Shaping a minibinder against an isochorismatase family protein

An aspartate, set in a helix among other acidic side chains and several prolines, marks the site explored here. The target is an isochorismatase family protein from Halogeometricum sp. CBA1124, and the binder has 63 residues. All structures are computed, and so is every verdict on whether a substitution helps, harms or leaves binding alone; nothing is measured.

Target sequence: MTDAAFDADRTALVLVDLQTGLDDPAYGDRSTPDAESNAARLLDAWRERDLPLTHVRHDSTEPDSPLRGDSPGFAWKPETEPRDGETVFTKRVNSGFVGTELESWLRENGCERVVLVGLTTDHCVSTTTRMAENLGFEPTVVSDATATFEREGPDGETYSAETMHRTALTHLYGEFADVATTDEVLAGL

Starting binder: MFLTKEEYEEFKRVYERILREYGLAEDESIEAARKRSILARAMHRYLKKEGDLEGFNPRKYLI

Predicted complex (target, then binder):
Amino acid sequence: MTDAAFDADRTALVLVDLQTGLDDPAYGDRSTPDAESNAARLLDAWRERDLPLTHVRHDSTEPDSPLRGDSPGFAWKPETEPRDGETVFTKRVNSGFVGTELESWLRENGCERVVLVGLTTDHCVSTTTRMAENLGFEPTVVSDATATFEREGPDGETYSAETMHRTALTHLYGEFADVATTDEVLAGL
Amino acid sequence: MFLTKEEYEEFKRVYERILREYGLAEDESIEAARKRSILARAMHRYLKKEGDLEGFNPRKYLI
Repeated sequence: MTDAAFDADRTALVLVDLQTGLDDPAYGDRSTPDAESNAARLLDAWRERDLPLTHVRHDSTEPDSPLRGDSPGFAWKPETEPRDGETVFTKRVNSGFVGTELESWLRENGCERVVLVGLTTDHCVSTTTRMAENLGFEPTVVSDATATFEREGPDGETYSAETMHRTALTHLYGEFADVATTDEVLAGL
Repeated sequence: MFLTKEEYEEFKRVYERILREYGLAEDESIEAARKRSILARAMHRYLKKEGDLEGFNPRKYLI
């Protein structure tokens, strides 16, 4: 990553759905055990440098979801809890852009790039990443600060969380986003 | 570092037992939700590293 390709003042950190409900065991085995600690490292770096950052939280409309706004699972994970004054967007679908002011916020802050961390690599992170690219932003997904779960496919096979995570990143890479590790992002600041 | 279906079901059973033991299974507070979140991830990491939960100490995360 070059200085010309990574202007930190024009790069927002977007933290997606880092909520306690996503540790519900009903989700199954998970990839990326260090995702929250790495997201926290990036959050600390953005805070220290007074760079643009925002938190996205999911308020599920599904009746039994642990992410319903009235559920304890709606609460932020402690490692990445927003501070007073940090912008928060609440979404009800997979994209952080739909039904929120995220796009306006990014443009008003002069952001041309977004760095995405959070949950899940193949759902809300993927949808938000793809939409960011479509809207003209340049996204980077942080491979070791995002995670997903094992999933049963339409063929009846269960695909491991590692496979789901790696293939989700591959679907995004090049066409929609760059993919970088936490250390690589930090080195570019 | 994949868990078998049997290993994951054992993880869920032990997790639920610990939640009941520490009074966290029915507690709807934000503090309890955060403790459950940290516990789940700590247990999952321990299981993947050690291969079982025999030596896992929940007090470190819940007290």

That aspartate is the target's D23. It faces the binder's second helix, which runs from the target's P72 and P78 toward its D29 and D34. The binder's first helix lies against the target's P25. Substitutions always refer to the binder, and each variant is built on and compared with the incumbent, the best design so far.

What happens when S37G and A40Q are made together in the second helix?

Result: the variant ranks far worse, with no reliable placement on the target. Binder S37 rests against the target's T20 and D23 and hydrogen-bonds to D23, while binder A40 only grazes D23. Glycine removes the hydroxyl and tends to loosen helices, and glutamine adds bulk, so either could be responsible.

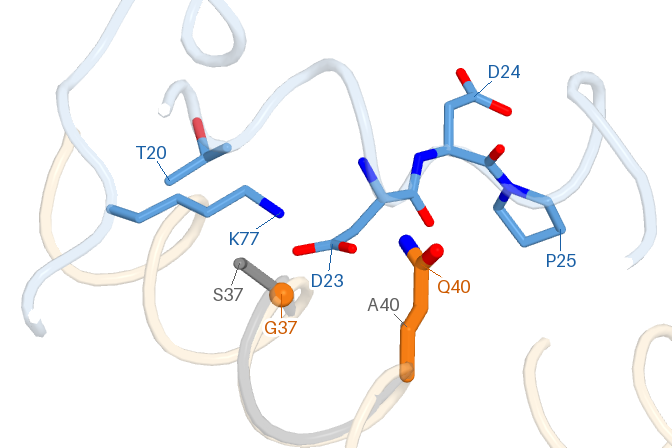
S37G and A40Q laid onto the earlier pose near target T20 and D23, with old side chains gray, new ones orange and target residues blue. The close-ups each come from a single predicted structure, whose polar contacts are dashed; only those that persist from model to model count as bonds in the text.

How does the design respond to F2H, near its N-terminus, with H44K in the second helix?

Result: it ranks better and becomes the incumbent. Position 2 trades contact with the target's E162 for a glancing touch on its D29. Binder H44 hydrogen-bonds to target D29 and leans on target R30, whereas K44 finds no lasting partner. These contacts do not explain the gain, though extra positive charge may suit an acidic surface.

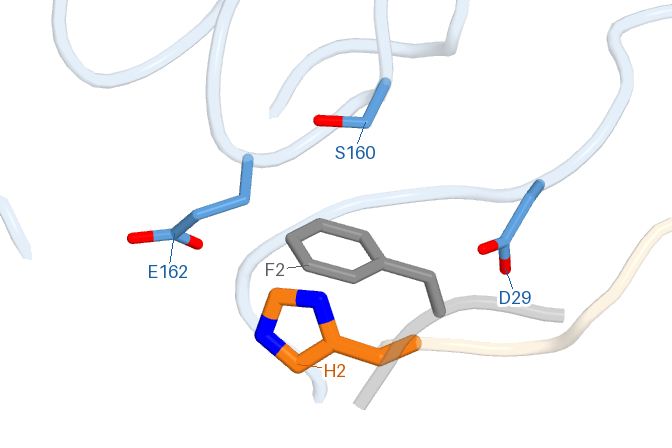
F2H beside target D29, S160 and E162.

What does R41H do in the middle of the second helix?

Result: the ranking is far worse, and no dependable pose emerges. Binder R41 forms salt bridges with the target's D23, E36 and E79, despite the target's positive R30 and K77 nearby. Histidine is shorter and mostly uncharged, so it probably cannot span this acidic cluster.

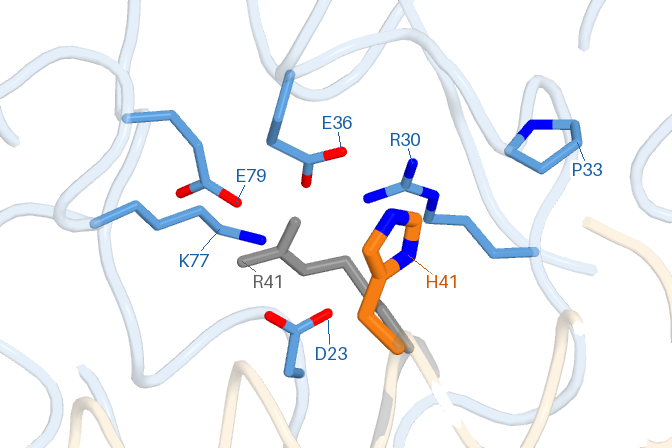
R41H laid onto the earlier pose among target D23, E36 and E79.

And S29R, in the loop just before the second helix?

Result: this ranks far worse, leaving the binder's position uncertain. Binder S29 merely brushes the target's P72, so lost contacts explain little. Serine at such a spot often caps a helix, and arginine may disturb the binder's own shape.

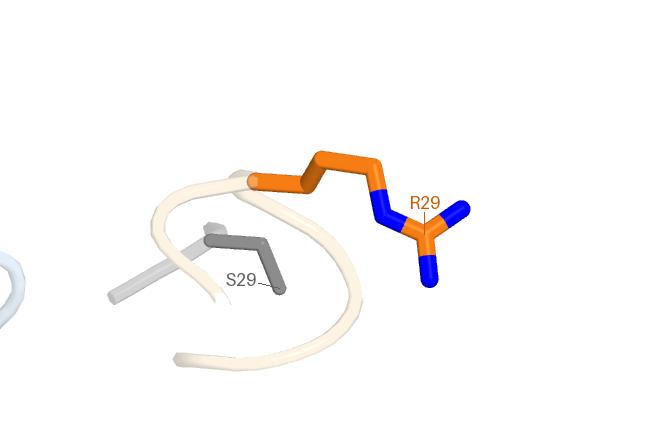
S29R, with no target residue close enough to be drawn.

How does R41K fare alongside R45F, one helical turn away?

Result: far worse is the ranking, with no trustworthy complex. Lysine keeps the charge at 41 but lacks the broad guanidinium group that bridges the target's D23, E36 and E79. Phenylalanine cannot reproduce binder R45's hydrogen bond to the backbone of target P33. The two effects cannot be separated.

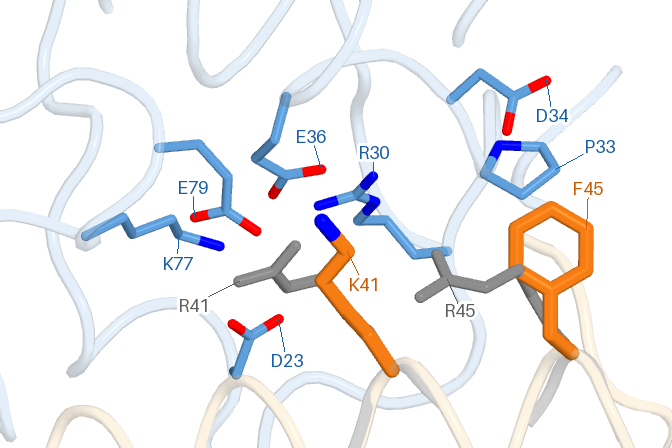
R41K and R45F laid onto the earlier pose near target D23, P33, D34, E36 and E79.

What follows from A33F, early in the second helix?

Result: the variant ranks far worse and cannot be docked with confidence. Binder A33 nestles against the target's T20 and P72. A space that suits a methyl group is probably too tight for an aromatic ring.

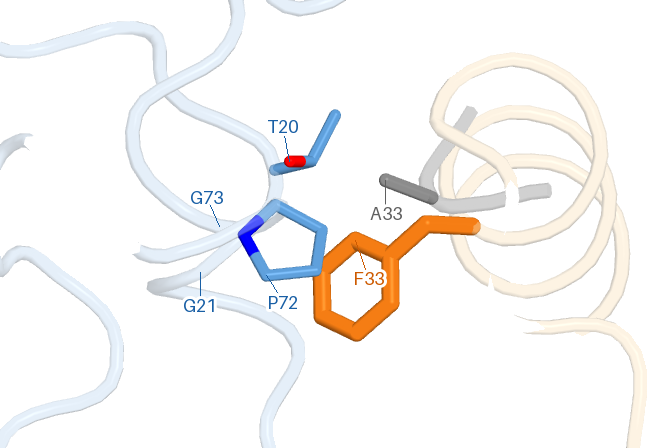
A33F beside target T20 and P72.

What about F11I in the first helix, combined with E28Y in the connecting loop?

Result: the pair ranks far worse, without a settled pose. Binder F11 lies against the target's P25, and binder E28 against its P72. Aromatic rings stack well on proline, which isoleucine cannot imitate, but the tyrosine may also be to blame.

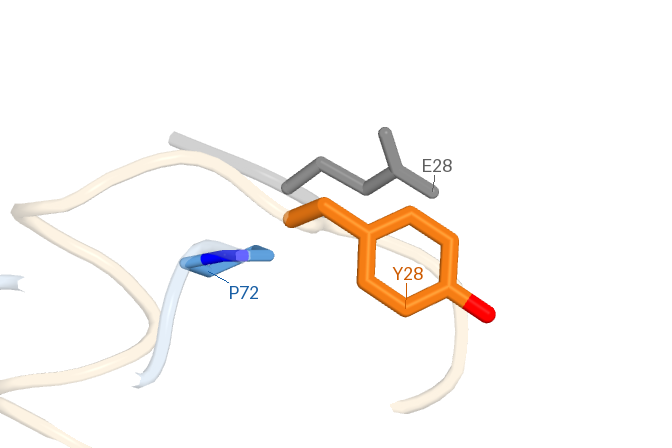
E28Y laid onto the earlier pose next to target P72.

How does the exchange R34K play out in the second helix?

Result: it ranks better, and K34 is carried forward. Lysine keeps the contact with target P78 and the salt bridge to target E81, but gives up arginine's packing against E81 and its hydrogen bond to the backbone of target W76. The contacts offer no clear reason, though a smaller polar tip may fit more comfortably.

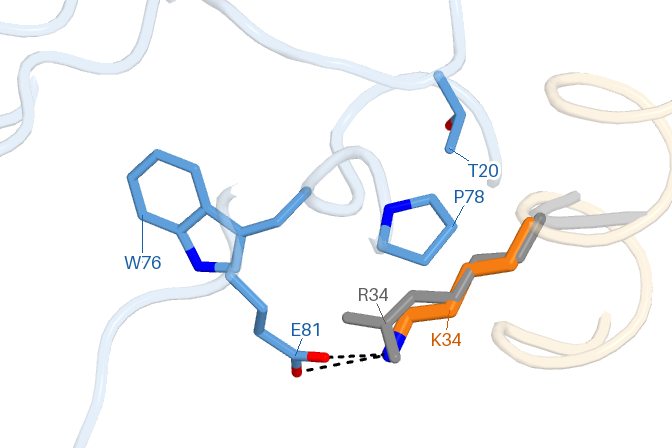
R34K near target W76, P78 and E81.

What comes of K34Q together with R45K?

Result: this variant ranks better and takes over as incumbent. Binder Q34 stays against target P78, replaces the salt bridge to target E81 with a hydrogen bond, and regains the bond to the backbone of target W76. Binder K45 retains a salt bridge with target D34 but drops the bond to the backbone of target P33. Position 34 evidently needs no charge, although neither substitution can claim the gain alone.

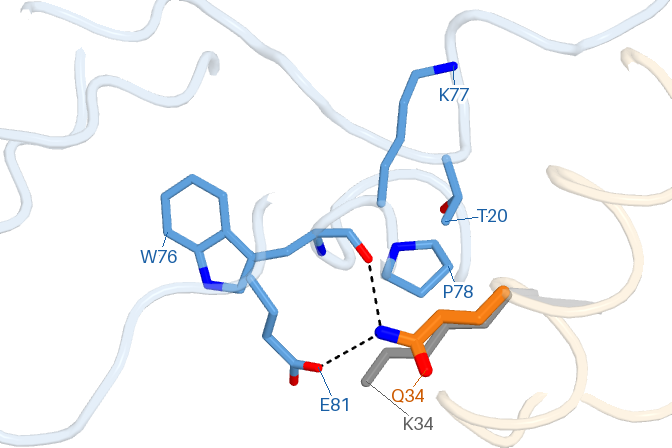
K34Q near target W76, P78 and E81.

What is the effect of Y8P in the first helix?

Result: the design ranks worse. Binder Y8 fits against the target's P25, G28 and D29 and hydrogen-bonds to the backbone of P25 and G28; proline holds none of this. Binder L3 also loses target D29, and binder K12 loses target P25, suggesting a wider shift that a new bond from binder K44 to target G28 does not offset.

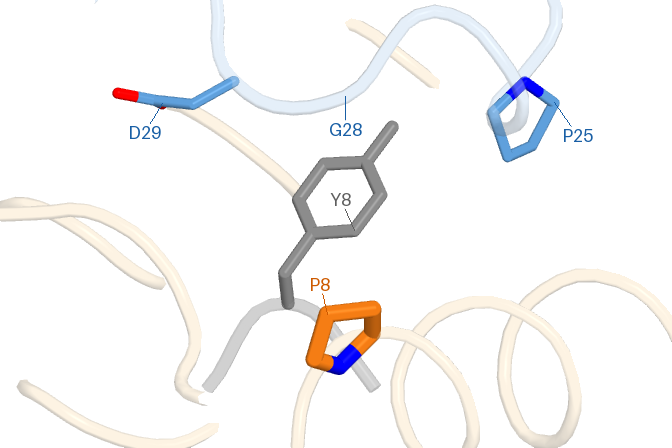
Y8P beside target P25, G28 and D29.

Where do Q34R and S37K, neighbours on one helical face, leave the design?

Result: they leave it ranked far worse, with no credible pose. The hydrogen bonds of binder Q34 to target W76 and E81, and of binder S37 to target D23, are both at stake. Arginine has sat at 34 in well-placed designs, so crowding by lysine at 37 is the likelier cause.

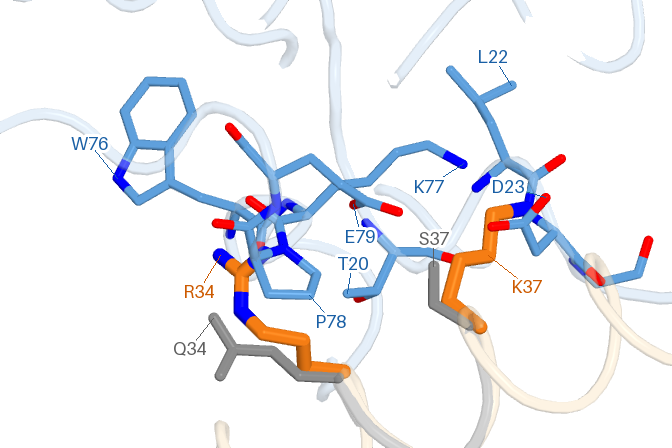
Q34R and S37K laid onto the earlier pose near target T20, D23, W76 and P78.

How does H2I do when paired with L24F in the connecting loop?

Result: the combination ranks worse. Position 2 moves from skimming target D29 to touching target E162, and position 24 has no persistent target contact either way. Binder M1 gains a backbone bond to target R30, and binder I38 reaches target E79. However, binder L3 no longer packs against target D29, and binder K48 loses its salt bridge to D29 and its bond to the R30 backbone, which may matter more.

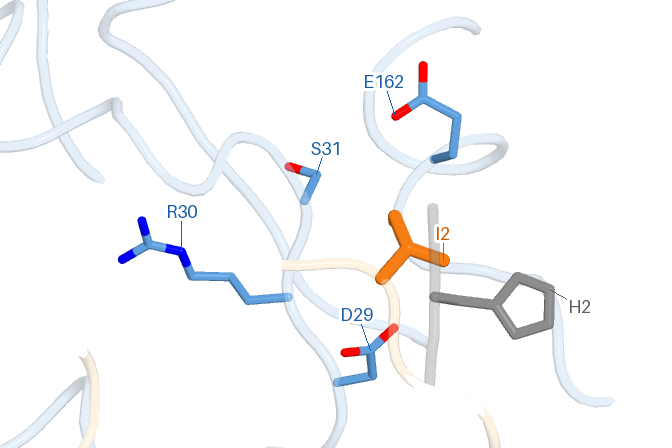
H2I near target D29, R30 and E162.

And if H2I is instead joined by I38K in the second helix?

Result: it ranks far worse, and the placement becomes unreliable. Binder I38 makes a nonpolar contact with the target's P78, for which lysine is probably a poor substitute. H2I still gave a pose in the previous variant, which casts suspicion on I38K without isolating it.

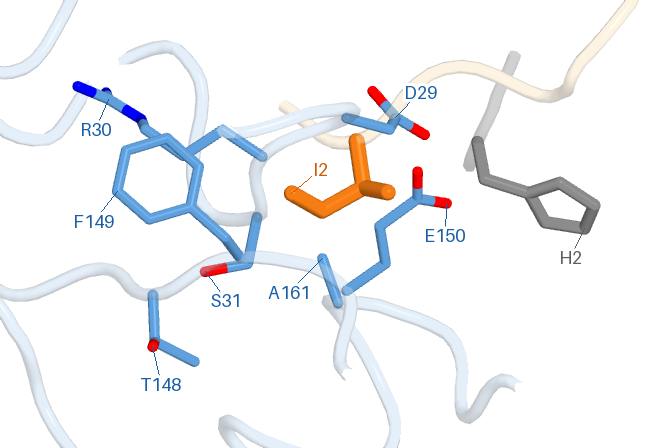
H2I laid onto the earlier pose near target D29, R30 and E150.

What does Q34M do on its own?

Result: the variant ranks far worse, with no convincing fit to the target. Methionine is similar in size to glutamine but cannot donate hydrogen bonds to the target's W76 backbone or E81. Since arginine, lysine and glutamine all support a pose here, a polar tip appears necessary.

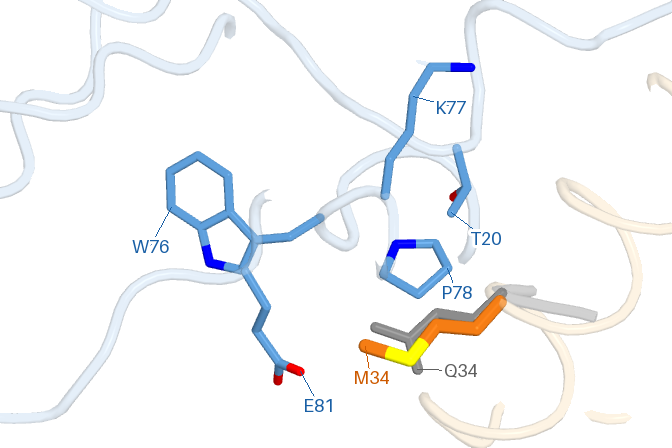
Q34M near target W76, P78 and E81.

How do H2F and Q34R, both returns to starting residues, compare?

Result: together they rank far worse. Binder F2 makes a backbone bond to target D29 and touches target S160. Binder R34 keeps the links to target W76 and P78 and forms a salt bridge with target E81. Binder M1 bonds to target R30, while binder K48 again loses its hold on D29 and R30. That loss may contribute, but the contacts do not account for so large a drop.

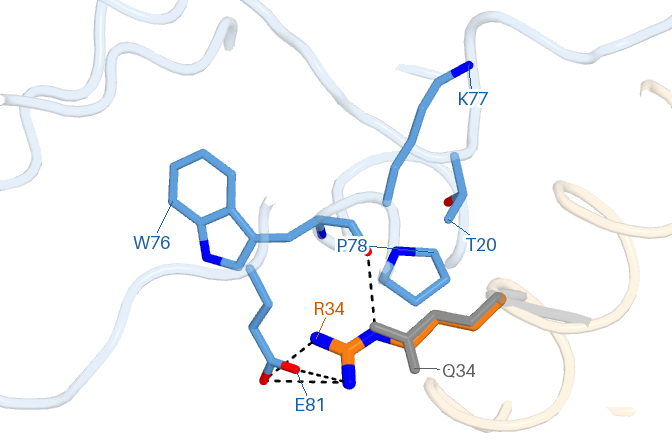
Q34R near target W76, P78 and E81.

What happens with S37K alone?

Result: it ranks far worse and yields no secure pose, so this substitution is enough to account for its earlier pairing's outcome. A positive charge beside the target's D23 looks attractive, but serine sits snugly against D23 and the target's T20, and lysine probably has no room.

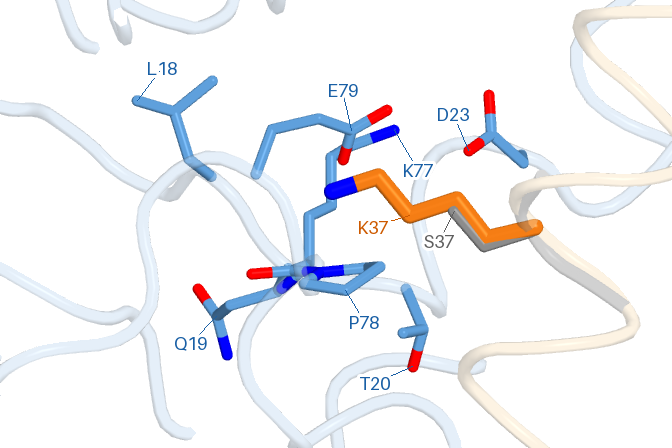
S37K laid onto the earlier pose near target T20, D23 and K77.

How does Y8R perform in company with E28Y?

Result: the ranking comes out far worse. Binder R8 forms a salt bridge with the target's E150 but abandons P25, G28 and D29, while binder Y28 still meets target P72. As with Y8P, binder K12 loses target P25 and binder K44 bonds to target G28. Losing Y8 probably matters, though E28Y may share the cost.

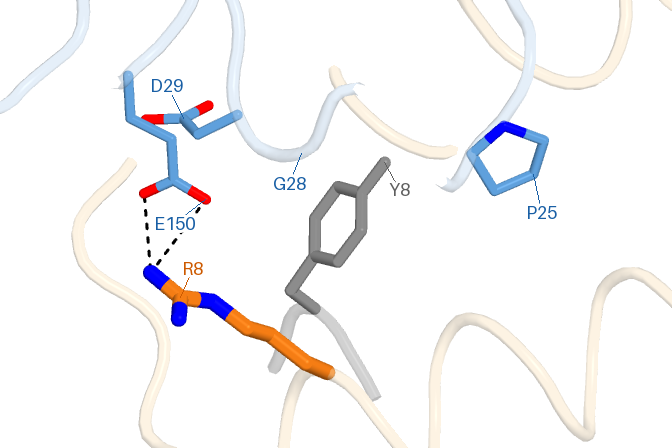
Y8R near target P25, G28, D29 and E150.

What does L3M change in the N-terminal loop?

Result: it ranks about the same, and the incumbent stays. Methionine preserves both the packing against target D29 and the backbone hydrogen bond to it, which needs no particular side chain. Binder K44 adds a bond to the backbone of target G28, without evident benefit.

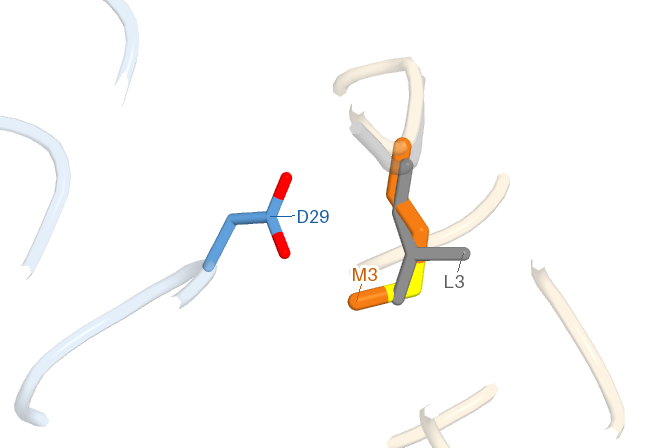
L3M beside target D29.

The best design overall carries F2H, H44K, R34Q (by way of lysine) and R45K. It ranks far better than the start, and its predicted interface is confident.

Final binder: MHLTKEEYEEFKRVYERILREYGLAEDESIEAAQKRSILARAMKKYLKKEGDLEGFNPRKYLI

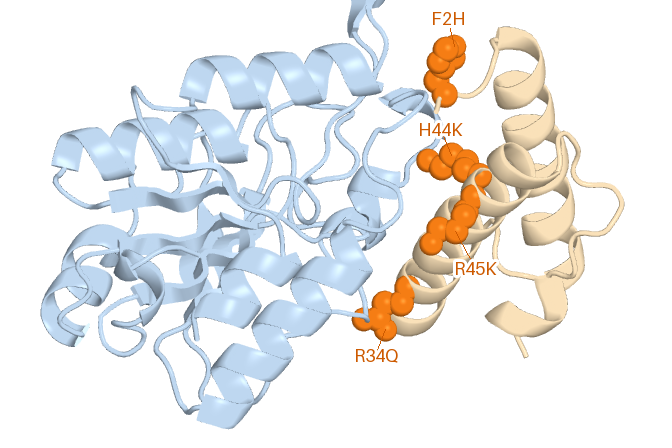
The final complex, with the target pale blue, the binder pale orange and side chains that differ from the start as orange spheres.

For this target, the predictions favor a binder helix with arginine at 41, reaching the target's D23, E36 and E79. They favor small residues beside it: alanine at 33 against the target's T20 and P72, and serine at 37 bonding to D23. Binder position 34 wants a polar tip toward target E81, with glutamine in the best design, and isoleucine at 38 covers target P78. Lysines at 45 and 48 pair with the target's D34 and D29. On the first helix, tyrosine at 8 grips the target's P25 and G28, supported by binder F11, K12 and Y15, while position 3 accepts leucine or methionine.

The predictions disfavor bulk at binder positions 33 and 37, methionine at 34, histidine at 41, arginine at 29 and replacement of Y8. Although the site is acidic, positive charge appears useful only where the side chain also fits.